A loop histidine, flanked by a threonine and lying near a helical glutamate, marked the site addressed on the target, a phosphoesterase from Planctomycetota. The starting design was a 76-residue minibinder that laid two helices across this surface. Nothing was assayed; all structures and effects on binding were model predictions.

Target sequence: MAIVGLLSDSHGRADVTRRAVGVLIERGAEVLIHLGDVCGEQVVEAMVVGLDDAGRTKPTVHMVYGNCDFRTEGLTRYAEHLGVQVDDPAGRIELDGKTIVFTHGHIERLMRSALAEGVDYLCHGHTHVVRDERIDKTRVINPGALFRAARYTVGVLDTQADRLEIVQVPPQ

Starting binder: MELTKEQRRKIYLIEAEGHAEKMERQAKANQEFVEELKAEGKLSEKAIALLEQFAKQAAEDAEDFKEYVEDYAKQQ

Predicted starting complex, target first:
């Protein structure tokens, strides 16, 4: 059983991203996926909370880039140095016999390809609006955004139970 | 070699202008792709609606970023 923590659209806001990651870790996330519009090294730093003195990273951390991410070569090197896996423009993991594809949503061909394949979960950001909807064979999920949203939220996905909880990030 | 503040701003502006052009190209490609998928008629109405929403967002983001770059260019 694995809990997947989903967050998106930080747009450079490290403080709210750190709080968001704290929520996900408290909920038992073993994998963190940032769904794009990272927009800064400080956001990457916020996602690697939980390194202990022995240098062990507790959750596996993935990220993709969004359409507002640019100047990304340096950011990719920095992220990889910190142990964050950059899955640009899209990533894929298998958990509990389920296929999870994740991409920001701004490249339509990637979204269509995942839907046509019928993956179990398609996780995205981009619209800054929470989504939990079954489209054809796929559960399409947006955890919400950490910038320009009515409330800042994250997603806690239990792939074995096929359960998603959208959790509000504390305001401060 | 250290760059002046003005040199750093100019380099950033060049990169931002290039990125604004890339965002416009991607937004146009998305719109064209959605029209192709609608004409093909193979996807469900929900799938098309999802893709239309993403294409609209990408176009809005491209416009917003272009405005940001134009405003940035006017600053000192």
């Amino acid at each position: 059983m694995a809990i997947v923590g989903l967050l998106s659209d930080s747009h450079g806001r490290a403080d709210v991203t750190r709080r968001a990651v704290g929520v996900l870790i408290e909920r038992g996330a073993e994998v963190l996926i940032h769904l794009g519009d990272v927009c800064g090294e400080q956001v990457v730093e916020a996602m690697v909370v939980g390194l202990d003195d022995a240098g062990r990273t507790k959750p596996t951390v993935h990220m993709v880039y969004g359409n507002c991410d640019f100047r990304t070569e340096g950011l990719t090197r920095y992220a990889e140095h910190l142990g964050v896996q950059v899955d640009d423009p899209a990533g894929r993991i298998e958990l509990d016999g389920k296929t999870i594809v994740f991409t920001h949503g701004h490249i339509e061909r990637l979204m269509r390809s995942a839907l046509a394949e019928g993956v179990d979960y398609l996780c995205h950001g981009h619209t800054h609006v929470v989504r939990d909807e079954r489209i054809d064979k796929t559960r399409v999920i947006n955890p919400g955004a950490l910038f320009r949203a009515a409330r800042y939220t994250v997603g806690v996905l239990d792939t074995q139970a096929d359960r998603l909880e959208i959790v509000q990030v504390p305001p401060q | 070699m250290e760059l002046t503040k003005e040199q750093r701003r100019k380099i950033y502006l060049i990169e931002a202008e290039g990125h604004a052009e890339k965002m416009e190209r991607q937004a146009k490609a998305n719109q064209e792709f959605v029209e192709e998928l609608k004409a093909e008629g193979k996807l469900s109405e929900k799938a098309i609606a999802l893709l239309e929403q993403f294409a609209k967002q990408a176009a809005e983001d491209a416009e917003d970023f272009k405005e940001y770059v134009e405003d940035y260019a006017k600053q000192q």

In the first step, Glu15Met + Gln26Leu + Phe54Ile yielded a binder predicted to grip the target more firmly than the start. Binder Met15 still rested on target Arg71, without the salt bridge, and position 26 switched from target Ile107 to His106. Ile54 kept the backbone hydrogen bond to target His126 while trading His124 and Thr127 for His106 and Glu108. Binder Asp64 also gained a salt bridge to target Arg148. The mutations could not be credited separately, and all entered the running best.

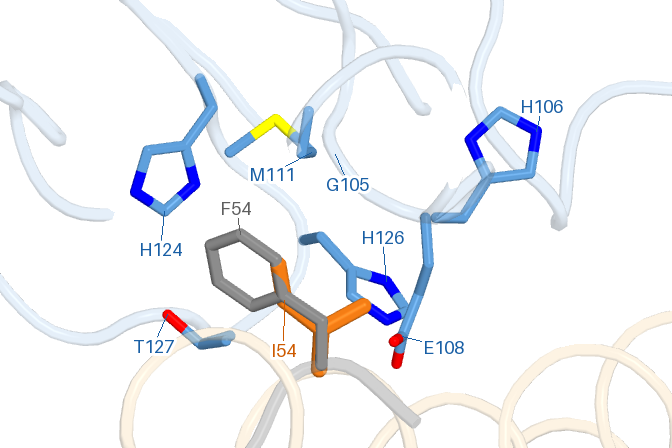
Phe54Ile near target Gly105, Glu108 and His126, with the old side chain gray, the new orange and target residues blue. Dashes in these pictures mark polar contacts in a single prediction; some don't hold up in repeat predictions, and the text doesn't count them.

In terms of predicted binding, Glu40Trp + Gln53Tyr + Ala58Ile fell far behind the running best. The binder could not be placed reliably. Its Gln53 had hydrogen-bonded to target Arg131, and its Ala58 had grazed His126, so larger side chains may have crowded that loop.

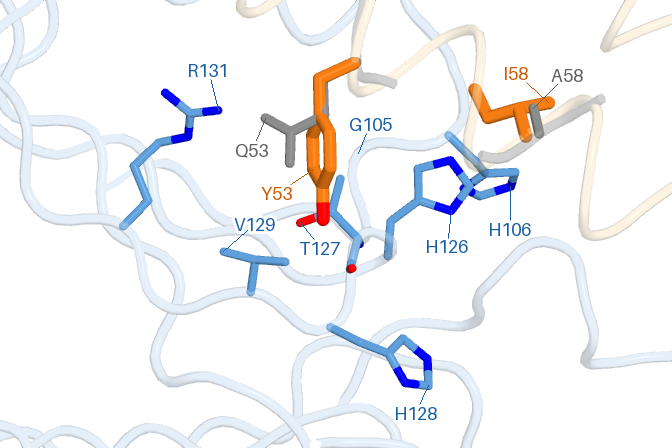
Gln53Tyr + Ala58Ile overlaid on the earlier pose, near target His126, Thr127 and Arg131.

Met15Trp + Met23Asn + Asp61Val was expected to lower affinity sharply. Binder residue 61 gave up its hydrogen bond to target Asn67 and lay against Thr127. Trp15 contacted target Phe70 instead of Arg71, while binder Tyr12 and His19 lost Phe70. A new hydrogen bond from binder Asn23 to Asn67 apparently did not compensate.

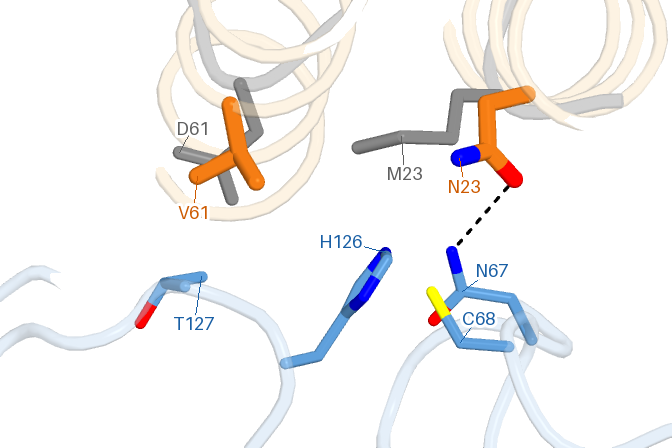
Asp61Val + Met23Asn near target Asn67 and Thr127, with the old binder overlaid on the new pose.

For Met15Lys + Leu51Glu + Asp61Val, the prediction was a large setback, with no dependable binding mode. Like-charge repulsion was plausible, since binder Met15 had lain against target Arg71, and Leu51 against target Glu108. Valine also could not supply the side-chain hydrogen bond to target Asn67.

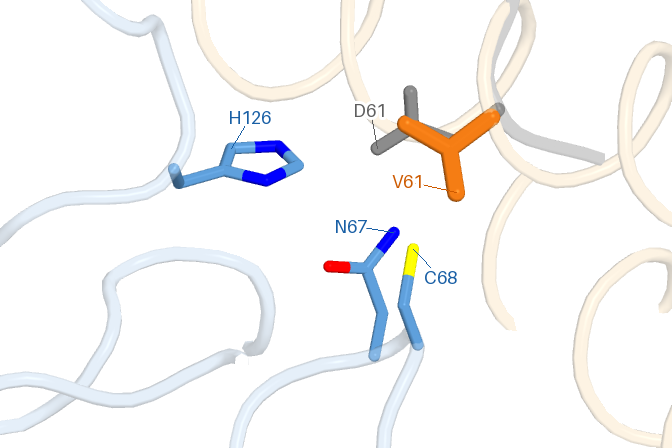
Asp61Val overlaid on the earlier pose, near target Asn67 and Cys68.

With Tyr12Gln + Leu51Gly + Gln57Tyr, modelled binding became much worse, and the complex was uncertain. The mutations removed binder side chains that had covered target Phe70 and Glu108 and added bulk beside target His126. Glycine may also have loosened the second helix.

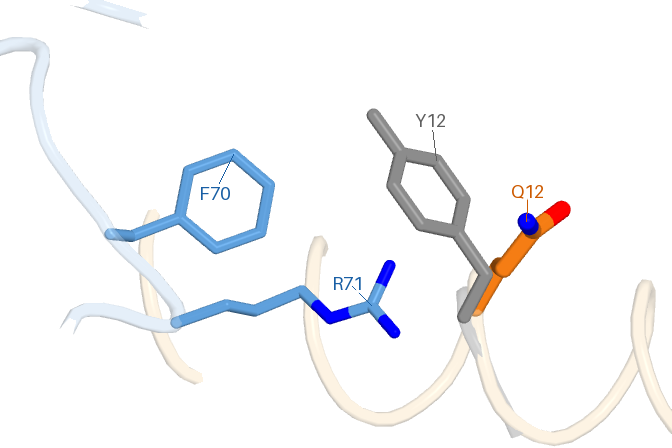
Tyr12Gln overlaid on the earlier pose, near target Phe70 and Arg71.

In silico, His19Asp + Leu50Ile + Leu51His greatly lowered affinity, leaving no trustworthy placement. Binder His19 had hydrogen-bonded to the target's Asn67 backbone and leaned on Phe70, roles that a short, charged aspartate probably filled poorly. The leucines had covered target Arg131, Ile135 and Glu108.

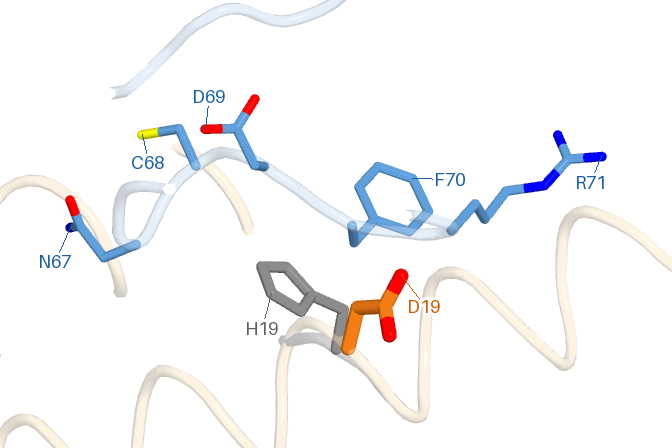
His19Asp overlaid on the earlier pose, near target Asn67 and Phe70.

Tyr12Phe + Ala16Pro + Ala55Val gave a binder predicted to hold less firmly than the running best. Binder residue 12 lost target Phe70, Pro16 only brushed it, and residue 55 lost its backbone hydrogen bond to target Glu108. Proline, which lacks a backbone amide hydrogen, may have distorted the first helix.

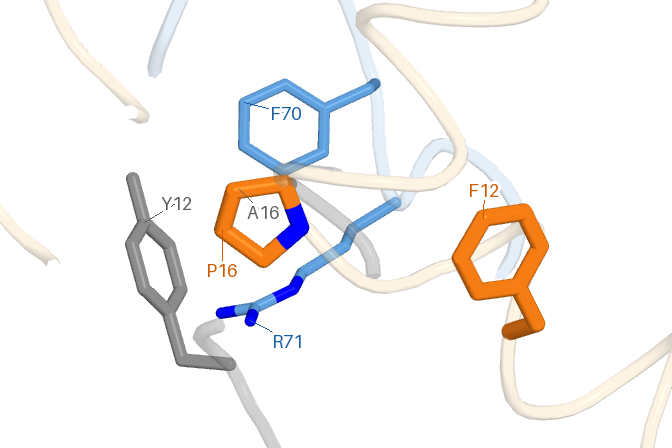
Ala16Pro + Tyr12Phe beside target Phe70 and Arg71.

For computed binding, Ala16Pro + Ser44Tyr + Gln53Arg was a major reversal, and no convincing complex emerged. Binder Ser44 and Gln53 had hydrogen-bonded to target Asp136 and Arg131, respectively. Loss of those bonds, repulsion between arginines or the helical proline could each have contributed.

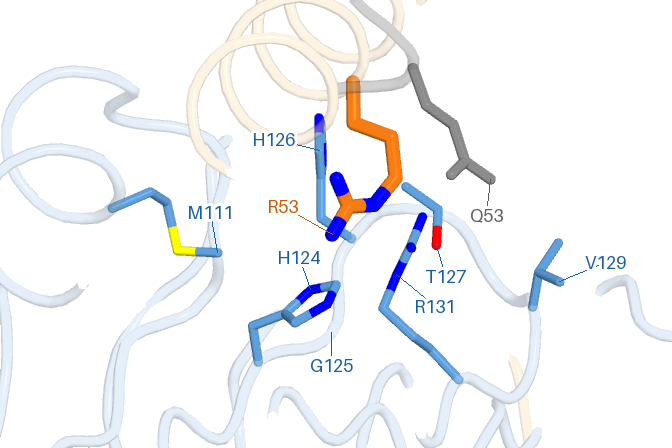
Gln53Arg overlaid on the earlier pose, near target Thr127 and Arg131.

Phe33Met + Gln53Met + Gln57Pro was expected to reduce affinity. The binder's Phe33 ring had spanned target Glu108, Arg109 and Arg112, whereas methionine reached only Glu108. Met53 lacked the amide that had bonded to target Arg131. Pro57 retained target His126 and Thr127 but possibly strained its helix.

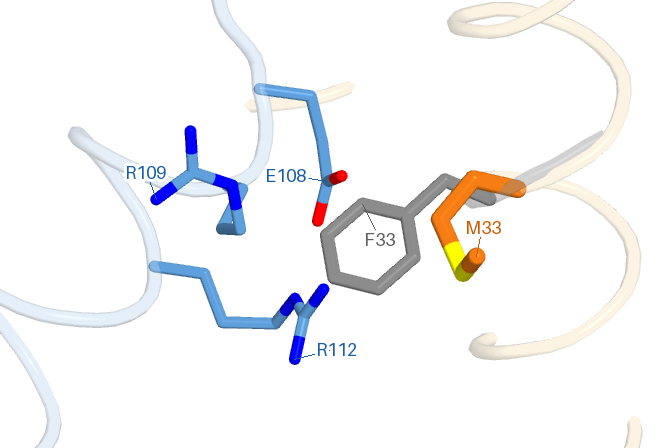
Phe33Met beside target Glu108, Arg109 and Arg112.

Phe33His + Leu43Phe + Ile54Glu amounted to a severe predicted setback. Binder His33 lost target Arg109 but hydrogen-bonded to Glu108, Phe43 settled on target Arg112, and Glu54 bonded to target His124 and His126. These gains did not explain the result. Burying a carboxylate may have been costly, and binder Leu51 and Ala55 both lost their hold on Glu108.

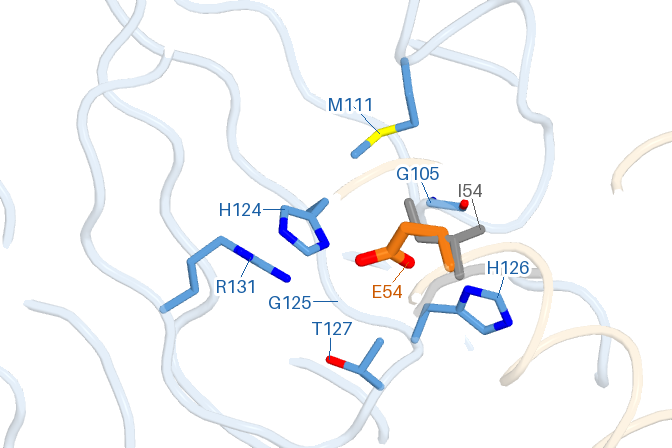
Ile54Glu among target Gly105, His124 and His126.

With His19Gln + Leu26Gln + Ile54Asn, predicted binding got better. Binder Gln19 preserved the histidine's contacts with target Asn67 and Phe70, and the restored Gln26 returned to target Ile107. Asn54 packed less widely than isoleucine but hydrogen-bonded to the target's Gly105 backbone while retaining His126, suggesting that a neutral amide suited this pocket. Binder Val34, Leu43 and Leu50 gained packing against target Glu108, Arg112 and Met111, respectively. No mutation was isolated, and all three joined Met15 in the new running best.

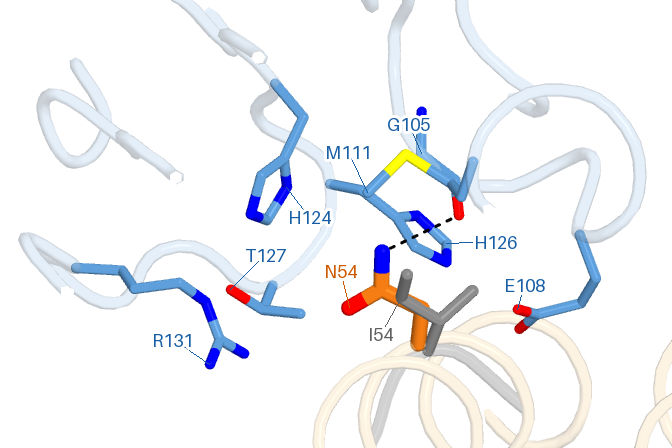
Ile54Asn among target Gly105, Met111 and His126.

In silico, Leu43Phe + Asn54Glu + Ala55Glu lowered affinity steeply, and the binder's position was unresolved. The amide bonded to target Gly105 was gone, and adjacent carboxylates would have sat near target Glu108, which binder Ala55 had touched, making repulsion plausible.

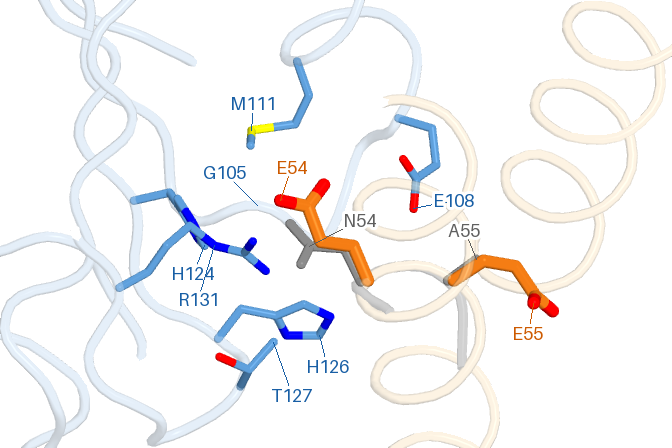
Asn54Glu + Ala55Glu overlaid on the earlier pose, near target Gly105, Glu108 and His126.

Asn30Gln + Glu36Phe + Ala58Lys produced a binder with a far weaker predicted grip and no reliable orientation. Binder Asn30 had bonded to the backbone of target His106 and Glu108, a geometry that a longer amide might miss. Lysine perhaps lacked room where the Ala58 backbone met target His126. Binder Glu36 had made no lasting contact.

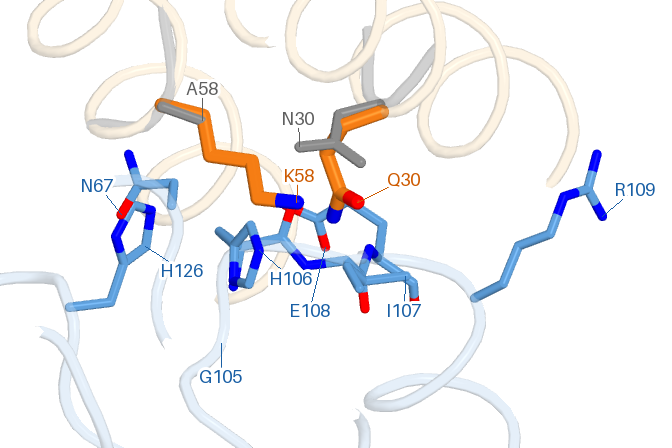
Asn30Gln + Ala58Lys overlaid on the earlier pose, near target His106, Glu108 and His126.

In terms of modelled binding, Lys46Gly + Lys56Asp + Glu67Gln was neither a gain nor a loss, and the running best stood. Binder Lys46 had rested on target Ile135, which glycine merely skimmed, while binder positions 56 and 67 had no stable partner before or after.

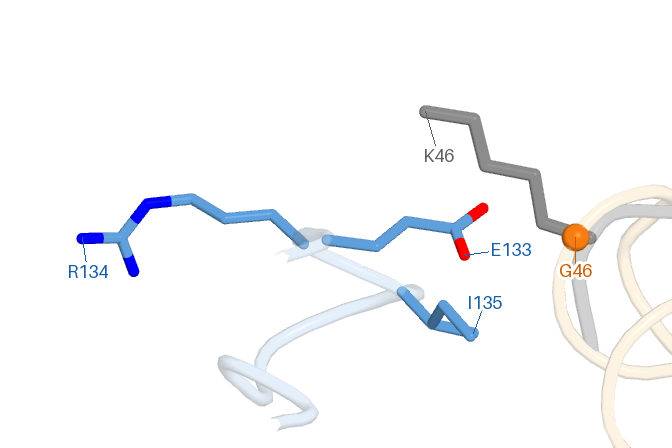
Lys46Gly beside target Glu133 and Ile135.

Arg9Glu + Lys46Gly + Glu60Ile was expected to leave affinity about the same and was not carried forward. Binder positions 9 and 60 stayed out of steady contact. Packing on target Ile135 again faded, suggesting that the lysine contributed little.

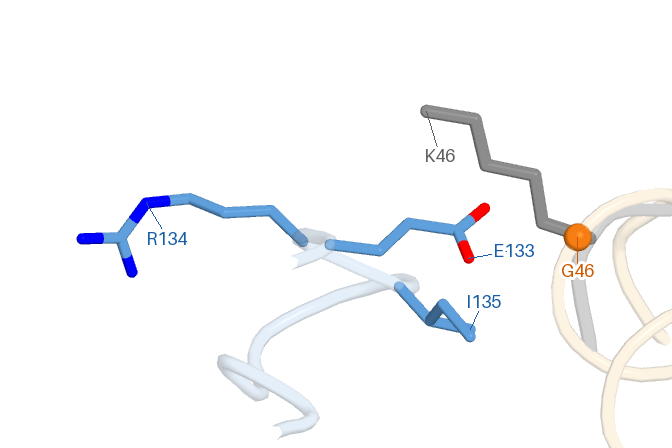
Lys46Gly near target Glu133, Arg134 and Ile135.

The computed result for Phe33Leu + Leu37Lys + Gln57Tyr was a large setback, without a credible docking. Binder Phe33 and Leu37 had both covered target Arg112, so reduced packing and a nearby positive charge were possible causes. Tyr57 may also have crowded target His126 and Thr127.

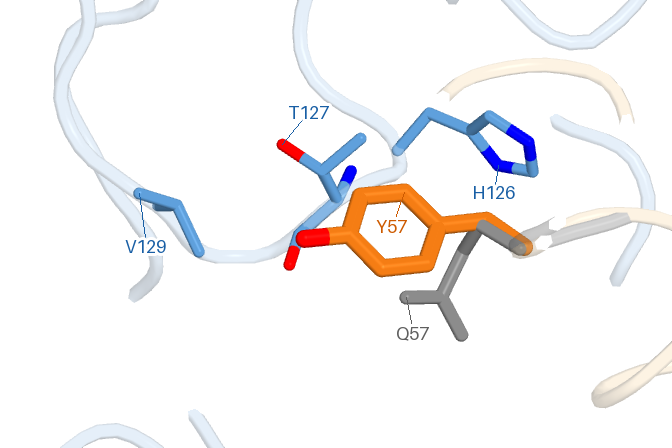
Gln57Tyr overlaid on the earlier pose, near target His126 and Thr127.

With Val34Ala + Leu37Glu + Leu51Phe, predicted binding got worse. Binder Glu37 formed a salt bridge with target Arg112, and Phe51 extended from target Glu108 to Met111 and Arg112. Losses apparently outweighed these gains: binder residue 34 left Glu108, Asn30 lost its bond to that residue's backbone, and Gln26 left target Ile107. Binder Asp61 also approached the like-charged target Asp37.

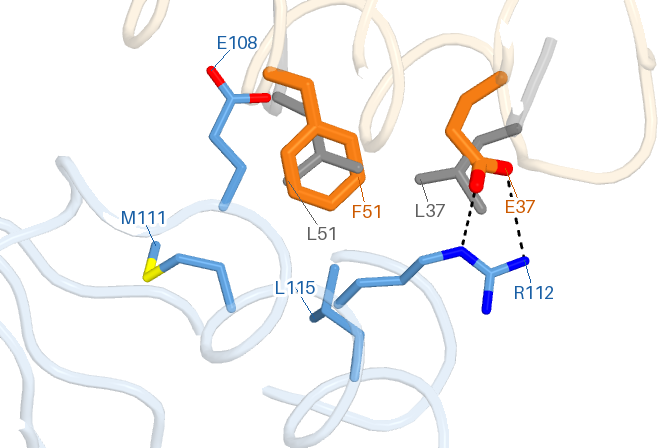
Leu51Phe + Leu37Glu beside target Glu108, Met111 and Arg112.

In silico, Leu51Lys + Gln53Glu + Asn54Ser cut affinity heavily and gave no well-defined complex. The new charges might have complemented target Glu108 and Arg131, but they replaced a packing leucine and a hydrogen-bonding amide. Serine may have been too short to reach target Gly105.

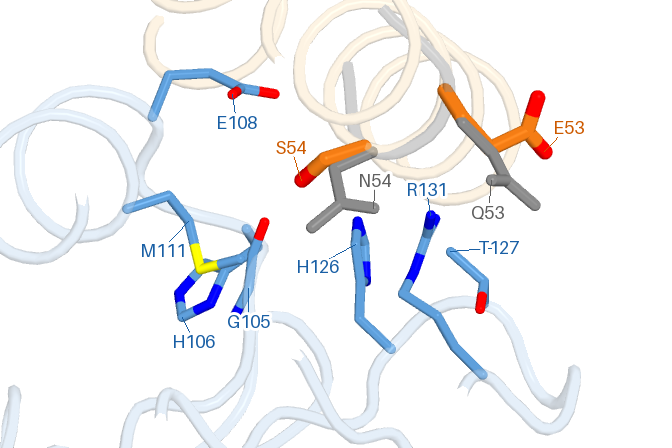
Asn54Ser + Gln53Glu overlaid on the earlier pose, near target Gly105, His126 and Arg131.

The best design overall came from the eleventh step. It differed from the start by Glu15Met + His19Gln + Phe54Asn and was predicted to bind better, through a confidently modelled interface.

Final binder: MELTKEQRRKIYLIMAEGQAEKMERQAKANQEFVEELKAEGKLSEKAIALLEQNAKQAAEDAEDFKEYVEDYAKQQ

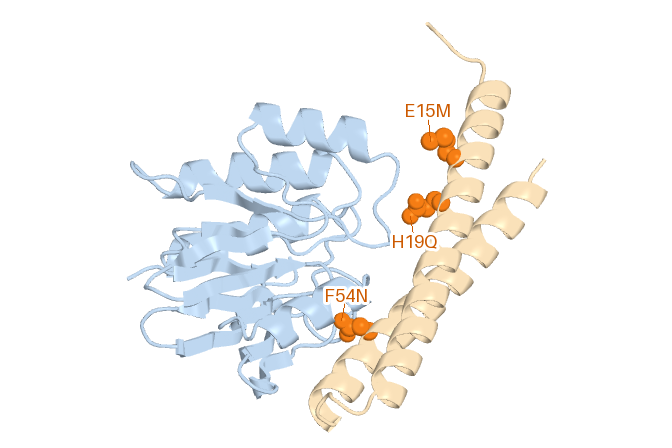
The final complex, with the target pale blue, the binder pale orange and side chains changed from the start as orange spheres.

The predictions favored neutral amides facing the target's loop backbone: binder Gln19 at Asn67, Asn30 at His106 and the adjoining helical Glu108, and Asn54 at Gly105. Binder Gln53 and Asp61 added hydrogen bonds to target Arg131 and Asn67, while Gln57 lay along target His126 and Thr127. Around these, the preferred binder side chains were nonpolar: Phe33, Val34, Leu37 and Leu51 against the target helix bearing Glu108 and Arg112, Leu50 against target Met111 and Ile135, and Met15 against target Arg71. Small alanines at binder positions 55 and 58 accompanied close backbone contacts, whereas Lys46 appeared dispensable.

Because mutations came in groups, these preferences remained inferences. The predictions disfavored combinations that put proline in a helix, glutamate at binder position 54 or bulky residues at 57 or 58, as well as every combination replacing Phe33, Leu51, Gln53 or Asp61. An added salt bridge or hydrogen bond did not by itself ensure better predicted binding.